# Replacements in a nanobody modelled against ribosomal protein uS4

The target was small ribosomal subunit protein uS4 from Chloroflexota.

Target sequence: MLERQFKRFFAEAENQPGVTGDSFMLLLERRLDNVVYRLGLADSRAQARQLVRHGHILVGGKKLDIPSYLVREADVISFREQSTKTAYYKRVLEVIDSKAVPGWLTIDKKTLACKVSSLPTSGDLDQKLNVQAAVEYYSR

Starting nanobody, numbered sequentially along the chain: EVQLVESGGGLVQAGGSLRLSCVASGINVRYSNLAWYRQPPGNERDWVATILYEALFYADSVKGRFTVSRDNAKNTLYLQMNSLEPEDTATYYCWDYRNNIWGQGTLVTVSS

This is the structural model for those sequences.
């Protein structure tokens, strides 16, 4: 899955006009695991990926356990009901007010639900990621 | 087959109120990611509000004036519009995200 998904993401970026590196990174920004991290619902992308893989995350009200799912405008991302009863969820609620959320995402901090308000632009990219690091991370 | 039918539009004076209805069939509004959009004359369709379970999201231009709700027994989504302004004049559509289905729209005209 990761290698096939990676090749698809890279091929998609090559089909877009403009800088291939930026286009590739913009697609990676849309990954469900990245979004869960950027919302402050997880402390690392690895933790976010595990939250998604273990079925804690809904998109549009339905479980979606595919970390590489590319979020679309109007998606609503939330926790499963059973997951809202855990100590982890309650800790996230306690600290969520201190988390910065990218402008292309809107979070309801009371329910920890997020709406994808727009697709990301180059200004939304995480400065700590670059193409080579991203390739190494997602190629494993 | 999924169908959405809006109603409740009409002519109203600025400062007035209207409640729009969107009756759904083929989906259960209780569990659906549903939204209201509007298309002002001569312009593109703009997002207004979204509801999924207890999560509510509103465009900045309507926050505090518009409220989304639903009646699960009637399988109906509502948009309560208060303190209407001429800029709110538009055709209002409900939208089902999952199936990408739009209603036919209901026209709201706000006169000054």
């Amino acid at each position: 899955m990761l290698e096939r998904q990676f090749k698809r993401f890279f091929a998609e970026a090559e089909n877009q006009p403009g800088v291939t590196g930026d286009s590739f990174m913009l697609l990676l920004e849309r990954r469900l695991d990245n979004v869960v991290y950027r919302l402050g619902l997880a402390d690392s992308r690895a933790q976010a990926r595990q939250l998604v893989r273990h079925g804690h995350i809904l998109v549009g009200g339905k479980k979606l356990d595919i970390p590489s799912y590319l979020v679309r405008e109007a998606d609503v991302i939330s926790f499963r009901e059973q997951s809202t009863k855990t100590a982890y969820y309650k800790r996230v609620l306690e600290v969520i007010d201190s988390k910065a959320v990218p402008g292309w995402l809107t979070i309801d901090k009371k329910t920890l639900a997020c709406k994808v308000s727009s697709l990301p632009t180059s200004g939304d990219l995480d400065q700590k990621l670059n193409v080579q690091a991203a390739v190494e991370y997602y190629s494993r | 087959e999924v169908q959405l039918v809006e109603s409740g539009g009409g002519l109203v004076q600025a400062g007035g109120s209207l409640r729009l209805s969107c009756v759904a069939s083929g989906i259960n509004v209780r569990y659906s990611n549903l939204a209201w959009y509007r298309q002002p004359p001569g312009n593109e369709r703009d997002w207004v509000a979204t509801i999924l379970y207890e999560a509510l999201f509103y465009a900045d231009s309507v926050k505090g004036r518009f409220t989304v709700s639903r009646d699960n027994a009637k399988n109906t989504l509502y948009l309560q519009m208060n303190s209407l302004e001429p800029e709110d004049t538009a055709t209002y559509y409900c939208w089902d995200y999952r199936n990408n289905i739009w209603g036919q729209g209901t026209l709201v005209t706000v006169s000054s």

All structures and binding effects described here were computed, not measured.

## 1. Y53W

Placed in the starting nanobody, Y53W seemed highly unfavorable to predicted binding. Y53, in the binder's CDR2, had only grazed target G61, and with tryptophan no reliable complex emerged. The larger ring may have been hard to accommodate, but so marginal a contact did not explain the loss.

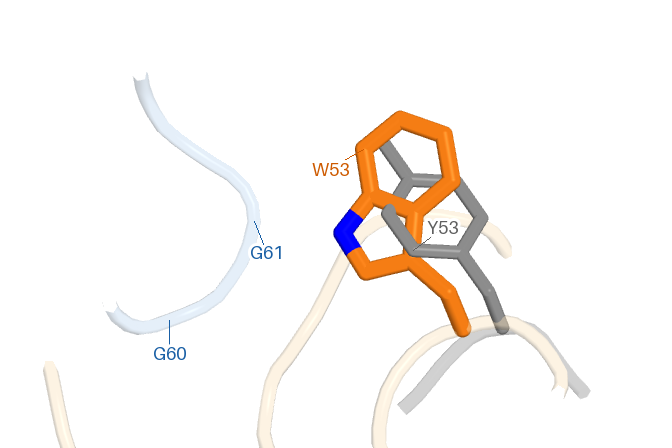
Y53W on the earlier pose near target G60 and G61, with the old side chain gray, the new orange and target residues blue. In every panel, a dashed line is a polar contact in that particular model; the description keeps to bonds found in a majority of the models.

## 2. A55S

Next came A55S, which greatly worsened predicted binding. Binder A55 had lightly touched target D108, T111 and A113, whereas the serine variant could not be placed with confidence. Why an added hydroxyl cost so much was unclear.

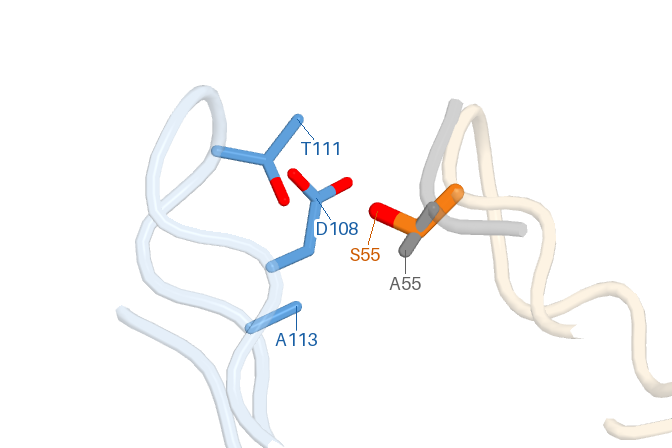
A55S on the earlier pose, beside target D108, T111 and A113.

## 3. Y97S

In the Y97S variant, modelled binding was weaker than in the working design, still the starting sequence. Y97, in CDR3, had hydrogen-bonded to target R72 and D75 and rested against A74 and D75. Serine left the pose uncertain, probably because it lacked both the ring's surface and its reach.

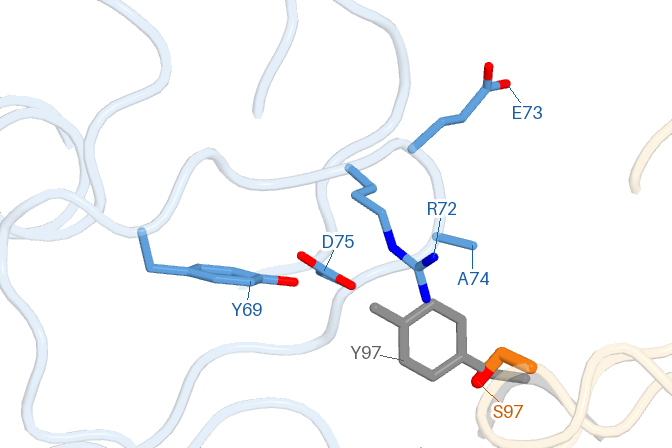
Y97S on the earlier pose, with target R72, A74 and D75.

## 4. E54N

E54N appeared unfavorable to computed binding. It removed a negative charge from CDR2 and yielded no dependable pose. Binder E54 had only brushed target T111, so the contacts offered little explanation.

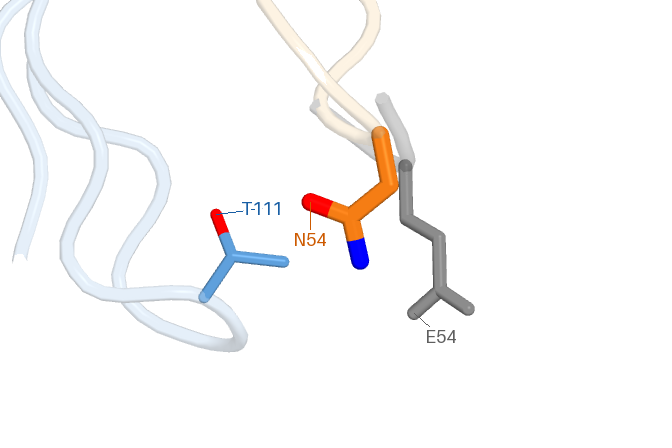
E54N on the earlier pose, next to target T111.

## 5. N33D/L52F/Y53K

The next design carried N33D/L52F/Y53K, which sharply worsened predicted binding. Binder N33 had hydrogen-bonded to the backbone of target A74, L52 had lain against G60 and V76, and Y53 had skimmed G61. No convincing complex remained, and the effects of the new charges and the bulkier ring could not be separated.

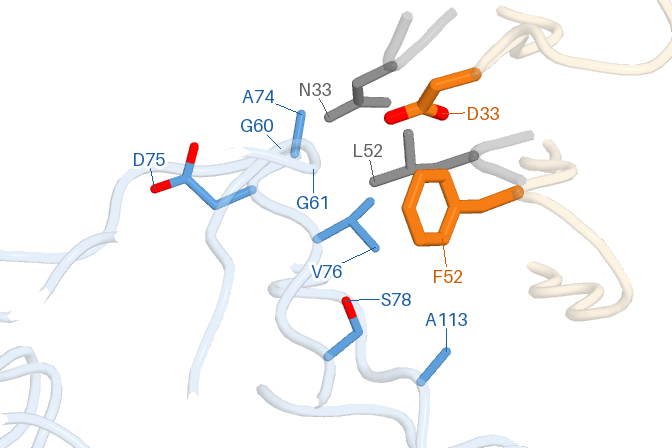
L52F and N33D among target G60, G61, A74 and V76.

## 6. Y31F

In the Y31F variant, predicted binding was stronger, and this became the working design. Neither tyrosine nor phenylalanine at this CDR1 position touched the target consistently, so direct contacts did not account for the benefit of losing the hydroxyl.

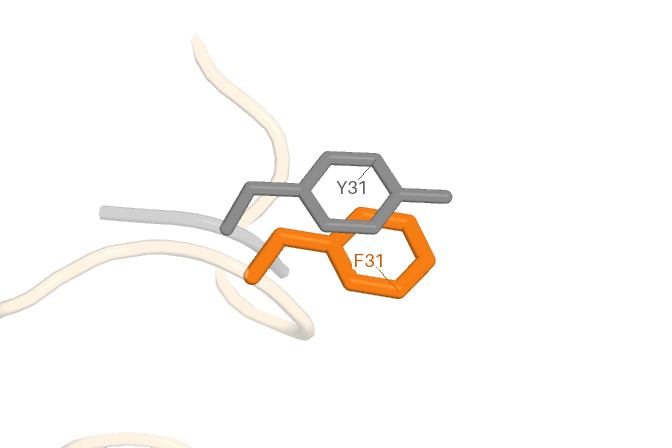
Y31F, with no target residue near enough to be drawn.

## 7. L52F/F57L/Y97T

Added to the working design, L52F/F57L/Y97T seemed very unfavorable to modelled binding. F57, in CDR2, had covered target T106, D108, A113, C114 and K115, while binder L52 had met G60 and V76, and Y97 had hydrogen-bonded to D75. The variant had no trustworthy pose. Losing two rings that lay on the target's strands was a plausible cause, though no replacement was isolated.

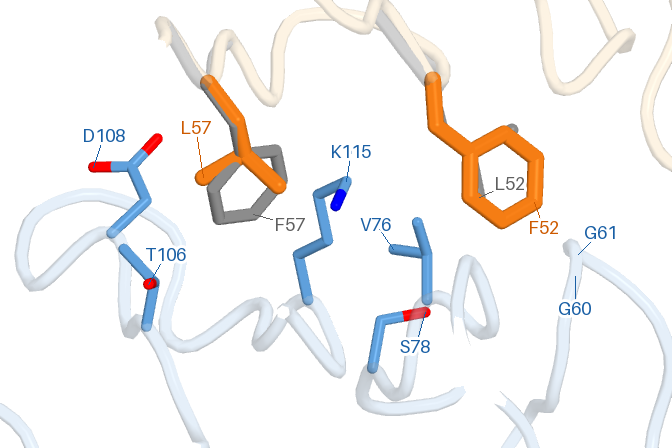
F57L and L52F on the earlier pose, with target G60, V76, T106, D108 and K115.

## 8. F31Y/N33Q/R98E

Then came F31Y/N33Q/R98E, which greatly improved predicted binding and became the working design. In CDR3, R98 had held a positive charge close to target K62; E98 kept the packing and turned that likely repulsion into a salt bridge. In CDR1, N33 had only skimmed target G60, A74 and V76 in the preceding working design, whereas the longer Q33 hydrogen-bonded to the A74 backbone and pressed against V76. Binder L52 also gained contact with target G61.

The restored Y31 still made no lasting contact. The charge reversal offered the clearest chemical rationale, but its share of the gain was not established.

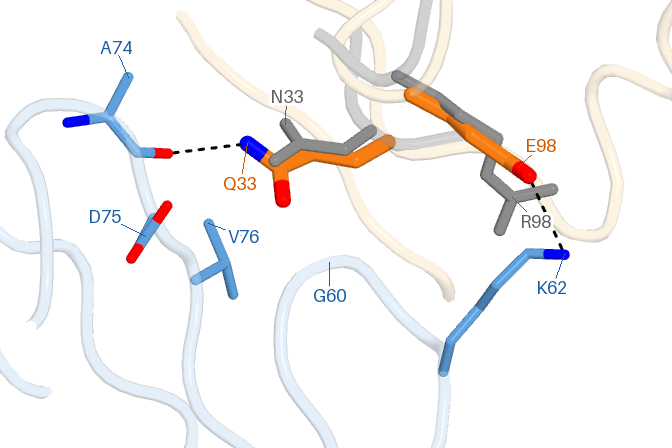
N33Q and R98E with target K62, A74 and V76.

## 9. T50F/L52N/F57W

With T50F/L52N/F57W, computed binding was far weaker than in the working design. These CDR2 positions had formed a broad contact, with T50 against target K115, L52 against G60, G61 and V76, and F57 across V76 and the neighboring strands. The variant found no reliable placement. Two enlarged side chains may have crowded this surface, while asparagine gave up leucine's nonpolar character.

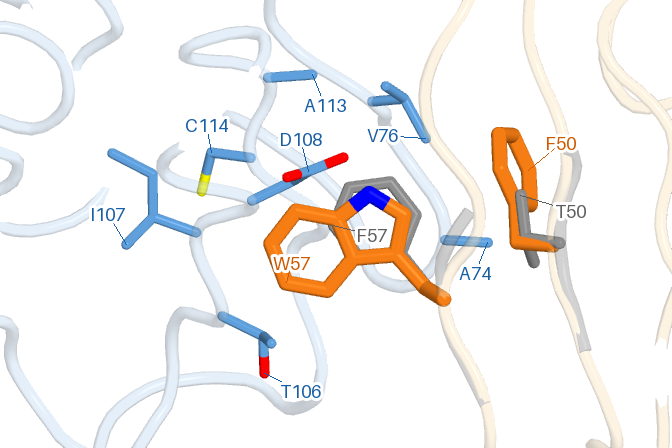
F57W and T50F on the earlier pose, facing target V76, T106, D108 and A113.

## 10. L52I/F57T/Y97R

L52I/F57T/Y97R appeared strongly unfavorable to predicted binding. Binder L52 and F57 had shared target V76, and Y97 had leaned on G60 and D75; afterwards the pose was unresolved. Threonine probably covered too little surface, and arginine, although able in principle to pair with D75, did not rescue the combination.

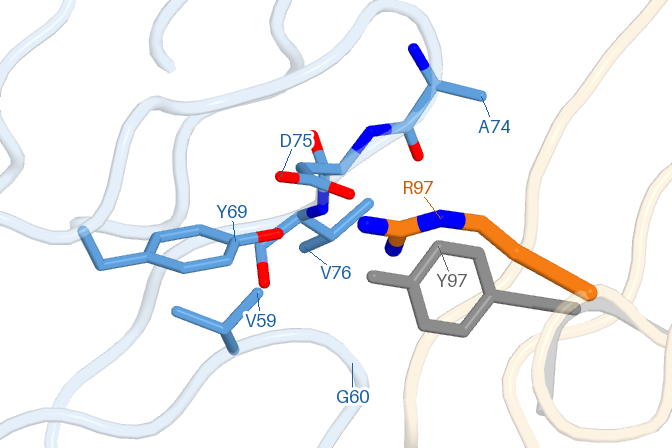
Y97R on the earlier pose, near target G60, A74 and D75.

## 11. F57Y/Y97F/E98R

Another design introduced F57Y/Y97F/E98R, which made modelled binding much worse. The nanobody adopted a different pose: its Y57 touched target T111, F97 took over much of the former F57 site (D108, A113, C114 and K115), and R98 made a backbone hydrogen bond with K115. The K62 salt bridge and the D75 hydrogen bond were both gone, suggesting that they had helped to orient the binder.

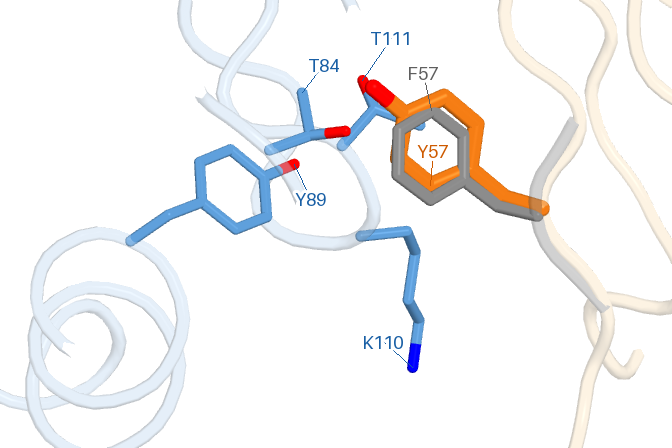
F57Y with the old binder laid onto the new pose, near target T84, Y89, K110 and T111.

## 12. Y97G

In the Y97G variant, the predicted association was far weaker than in the working design. Binder Y97 had packed against target G60 and D75 and hydrogen-bonded to the latter, while glycine kept no stable contact. Together with Y97S, this single replacement pointed to the value of the tyrosine side chain, although added loop flexibility may also have mattered.

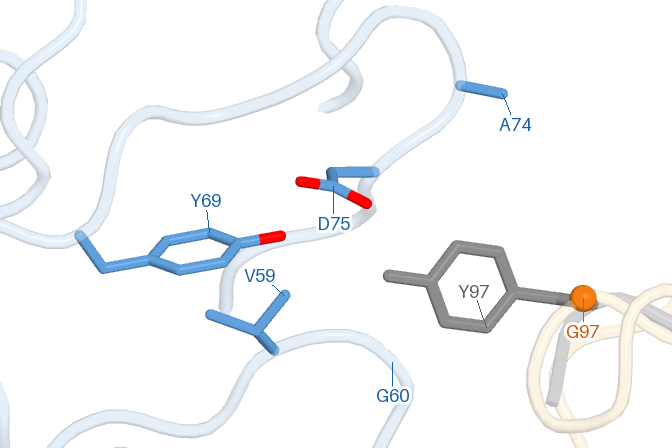
Y97G beside target G60, Y69, A74 and D75.

## 13. L52Y/F57Y/Y97L

L52Y/F57Y/Y97L seemed severely detrimental to computed binding. The packing of binder L52 and F57 around target V76, and of Y97 on D75, gave way to an uncertain pose. A leucine side chain could not hydrogen-bond to D75, and the new tyrosines may have brought unwelcome bulk and polarity to CDR2.

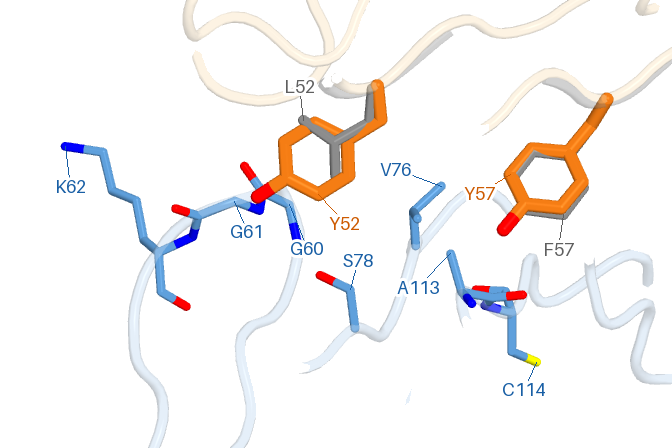
F57Y and L52Y on the earlier pose, with target G60, G61, V76 and A113.

## 14. E54D/F57L/Y97T

This was followed by E54D/F57L/Y97T, which greatly reduced predicted binding. Binder E54 had merely grazed target D108 and T111, whereas F57 had spanned the strands and Y97 had engaged D75. No credible pose was obtained. Design 7 had also contained F57L/Y97T, which cast suspicion on that pair without proving it responsible.

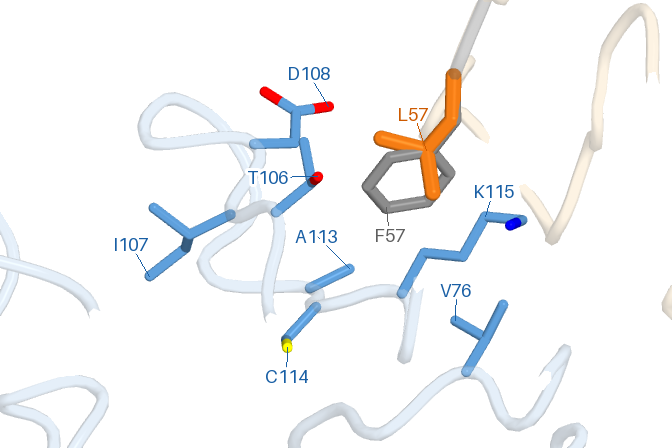
F57L on the earlier pose, over target V76, T106, D108, A113 and K115.

## 15. Q33R/L56I/F57R

In the Q33R/L56I/F57R variant, expected binding was far weaker than in the working design. Binder Q33 had bonded to the backbone of target A74, L56 had brushed D108, and both Q33 and F57 had touched V76. The new complex was poorly defined, perhaps because two long, charged arginines were ill suited to that partly nonpolar patch.

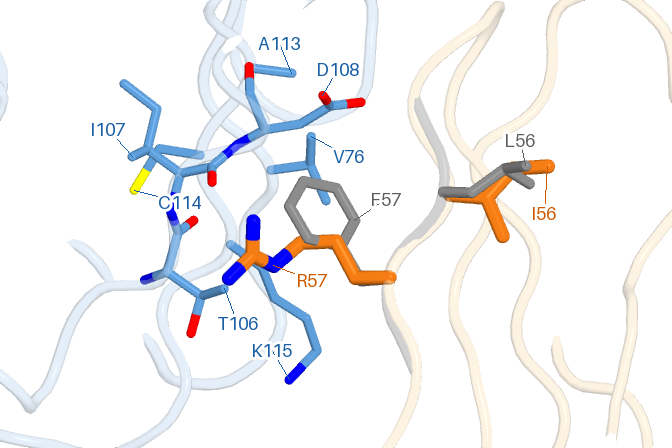
F57R and L56I on the earlier pose, with target V76, D108, A113 and K115.

## 16. T50D/L52G/F57L

T50D/L52G/F57L appeared highly unfavorable to predicted binding. Binder T50 had rested on target K115, with L52 and F57 covering the surface around V76, and the variant could not be positioned reliably. Any attraction between the new aspartate and K115 was presumably outweighed by lost packing or the cost of burying a charge.

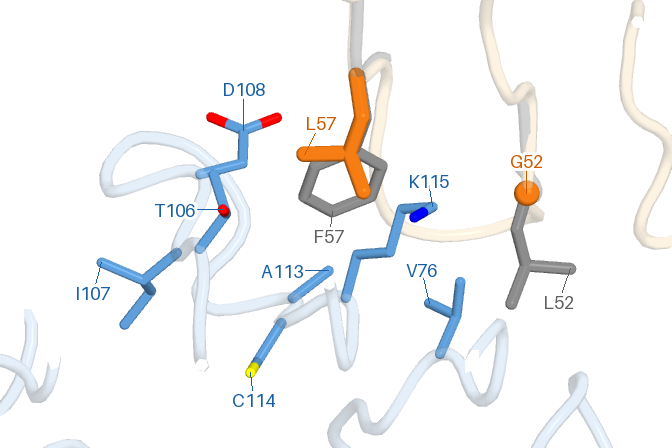
F57L and L52G on the earlier pose, with target V76, T106, A113 and K115.

## The resulting nanobody and the target's preferences

Design 8 was the best overall, with a confidently modelled interface and far better predicted binding than the start. Because position 31 had reverted to tyrosine, it differed from the start only by N33Q/R98E.

Final sequence: EVQLVESGGGLVQAGGSLRLSCVASGINVRYSQLAWYRQPPGNERDWVATILYEALFYADSVKGRFTVSRDNAKNTLYLQMNSLEPEDTATYYCWDYENNIWGQGTLVTVSS

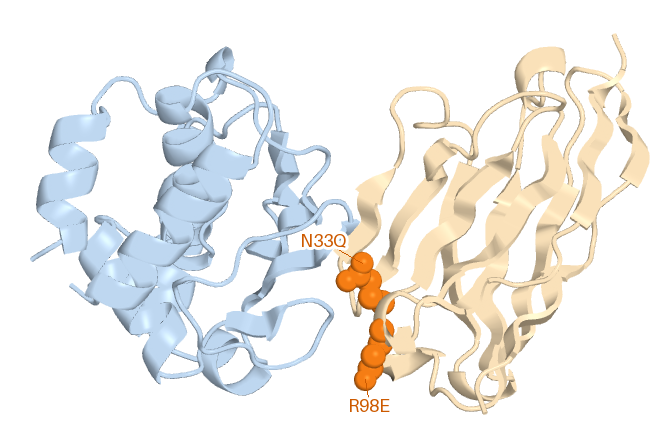
The whole final complex, with the target pale blue, the binder pale orange and side chains that differ from the start as orange spheres.

The predictions favored a binder that laid largely nonpolar side chains across the target's strands and the adjoining loop. Binder F57 covered target V76, T106, D108 and A113 to K115, and L52 fitted against G60, G61 and V76. Framework W47 and CDR2 T50 met target K115, and CDR3 W95 met A74, although neither tryptophan was varied. The favored polar partners were tyrosine at 97 for target D75 and, introduced together, glutamine at 33 for the A74 backbone and glutamate at 98 for K62.

The predictions disfavored small side chains at binder position 97 and, by inference, a positive charge facing target K62. Every design that altered L52 or F57 fared far worse, though always alongside other replacements. Light contact was no guarantee of tolerance either, since single replacements at 53, 54 and 55 all lowered predicted binding. The favored course was to keep CDR2 and Y97 intact while matching side-chain reach and charge to the target at positions 33 and 98.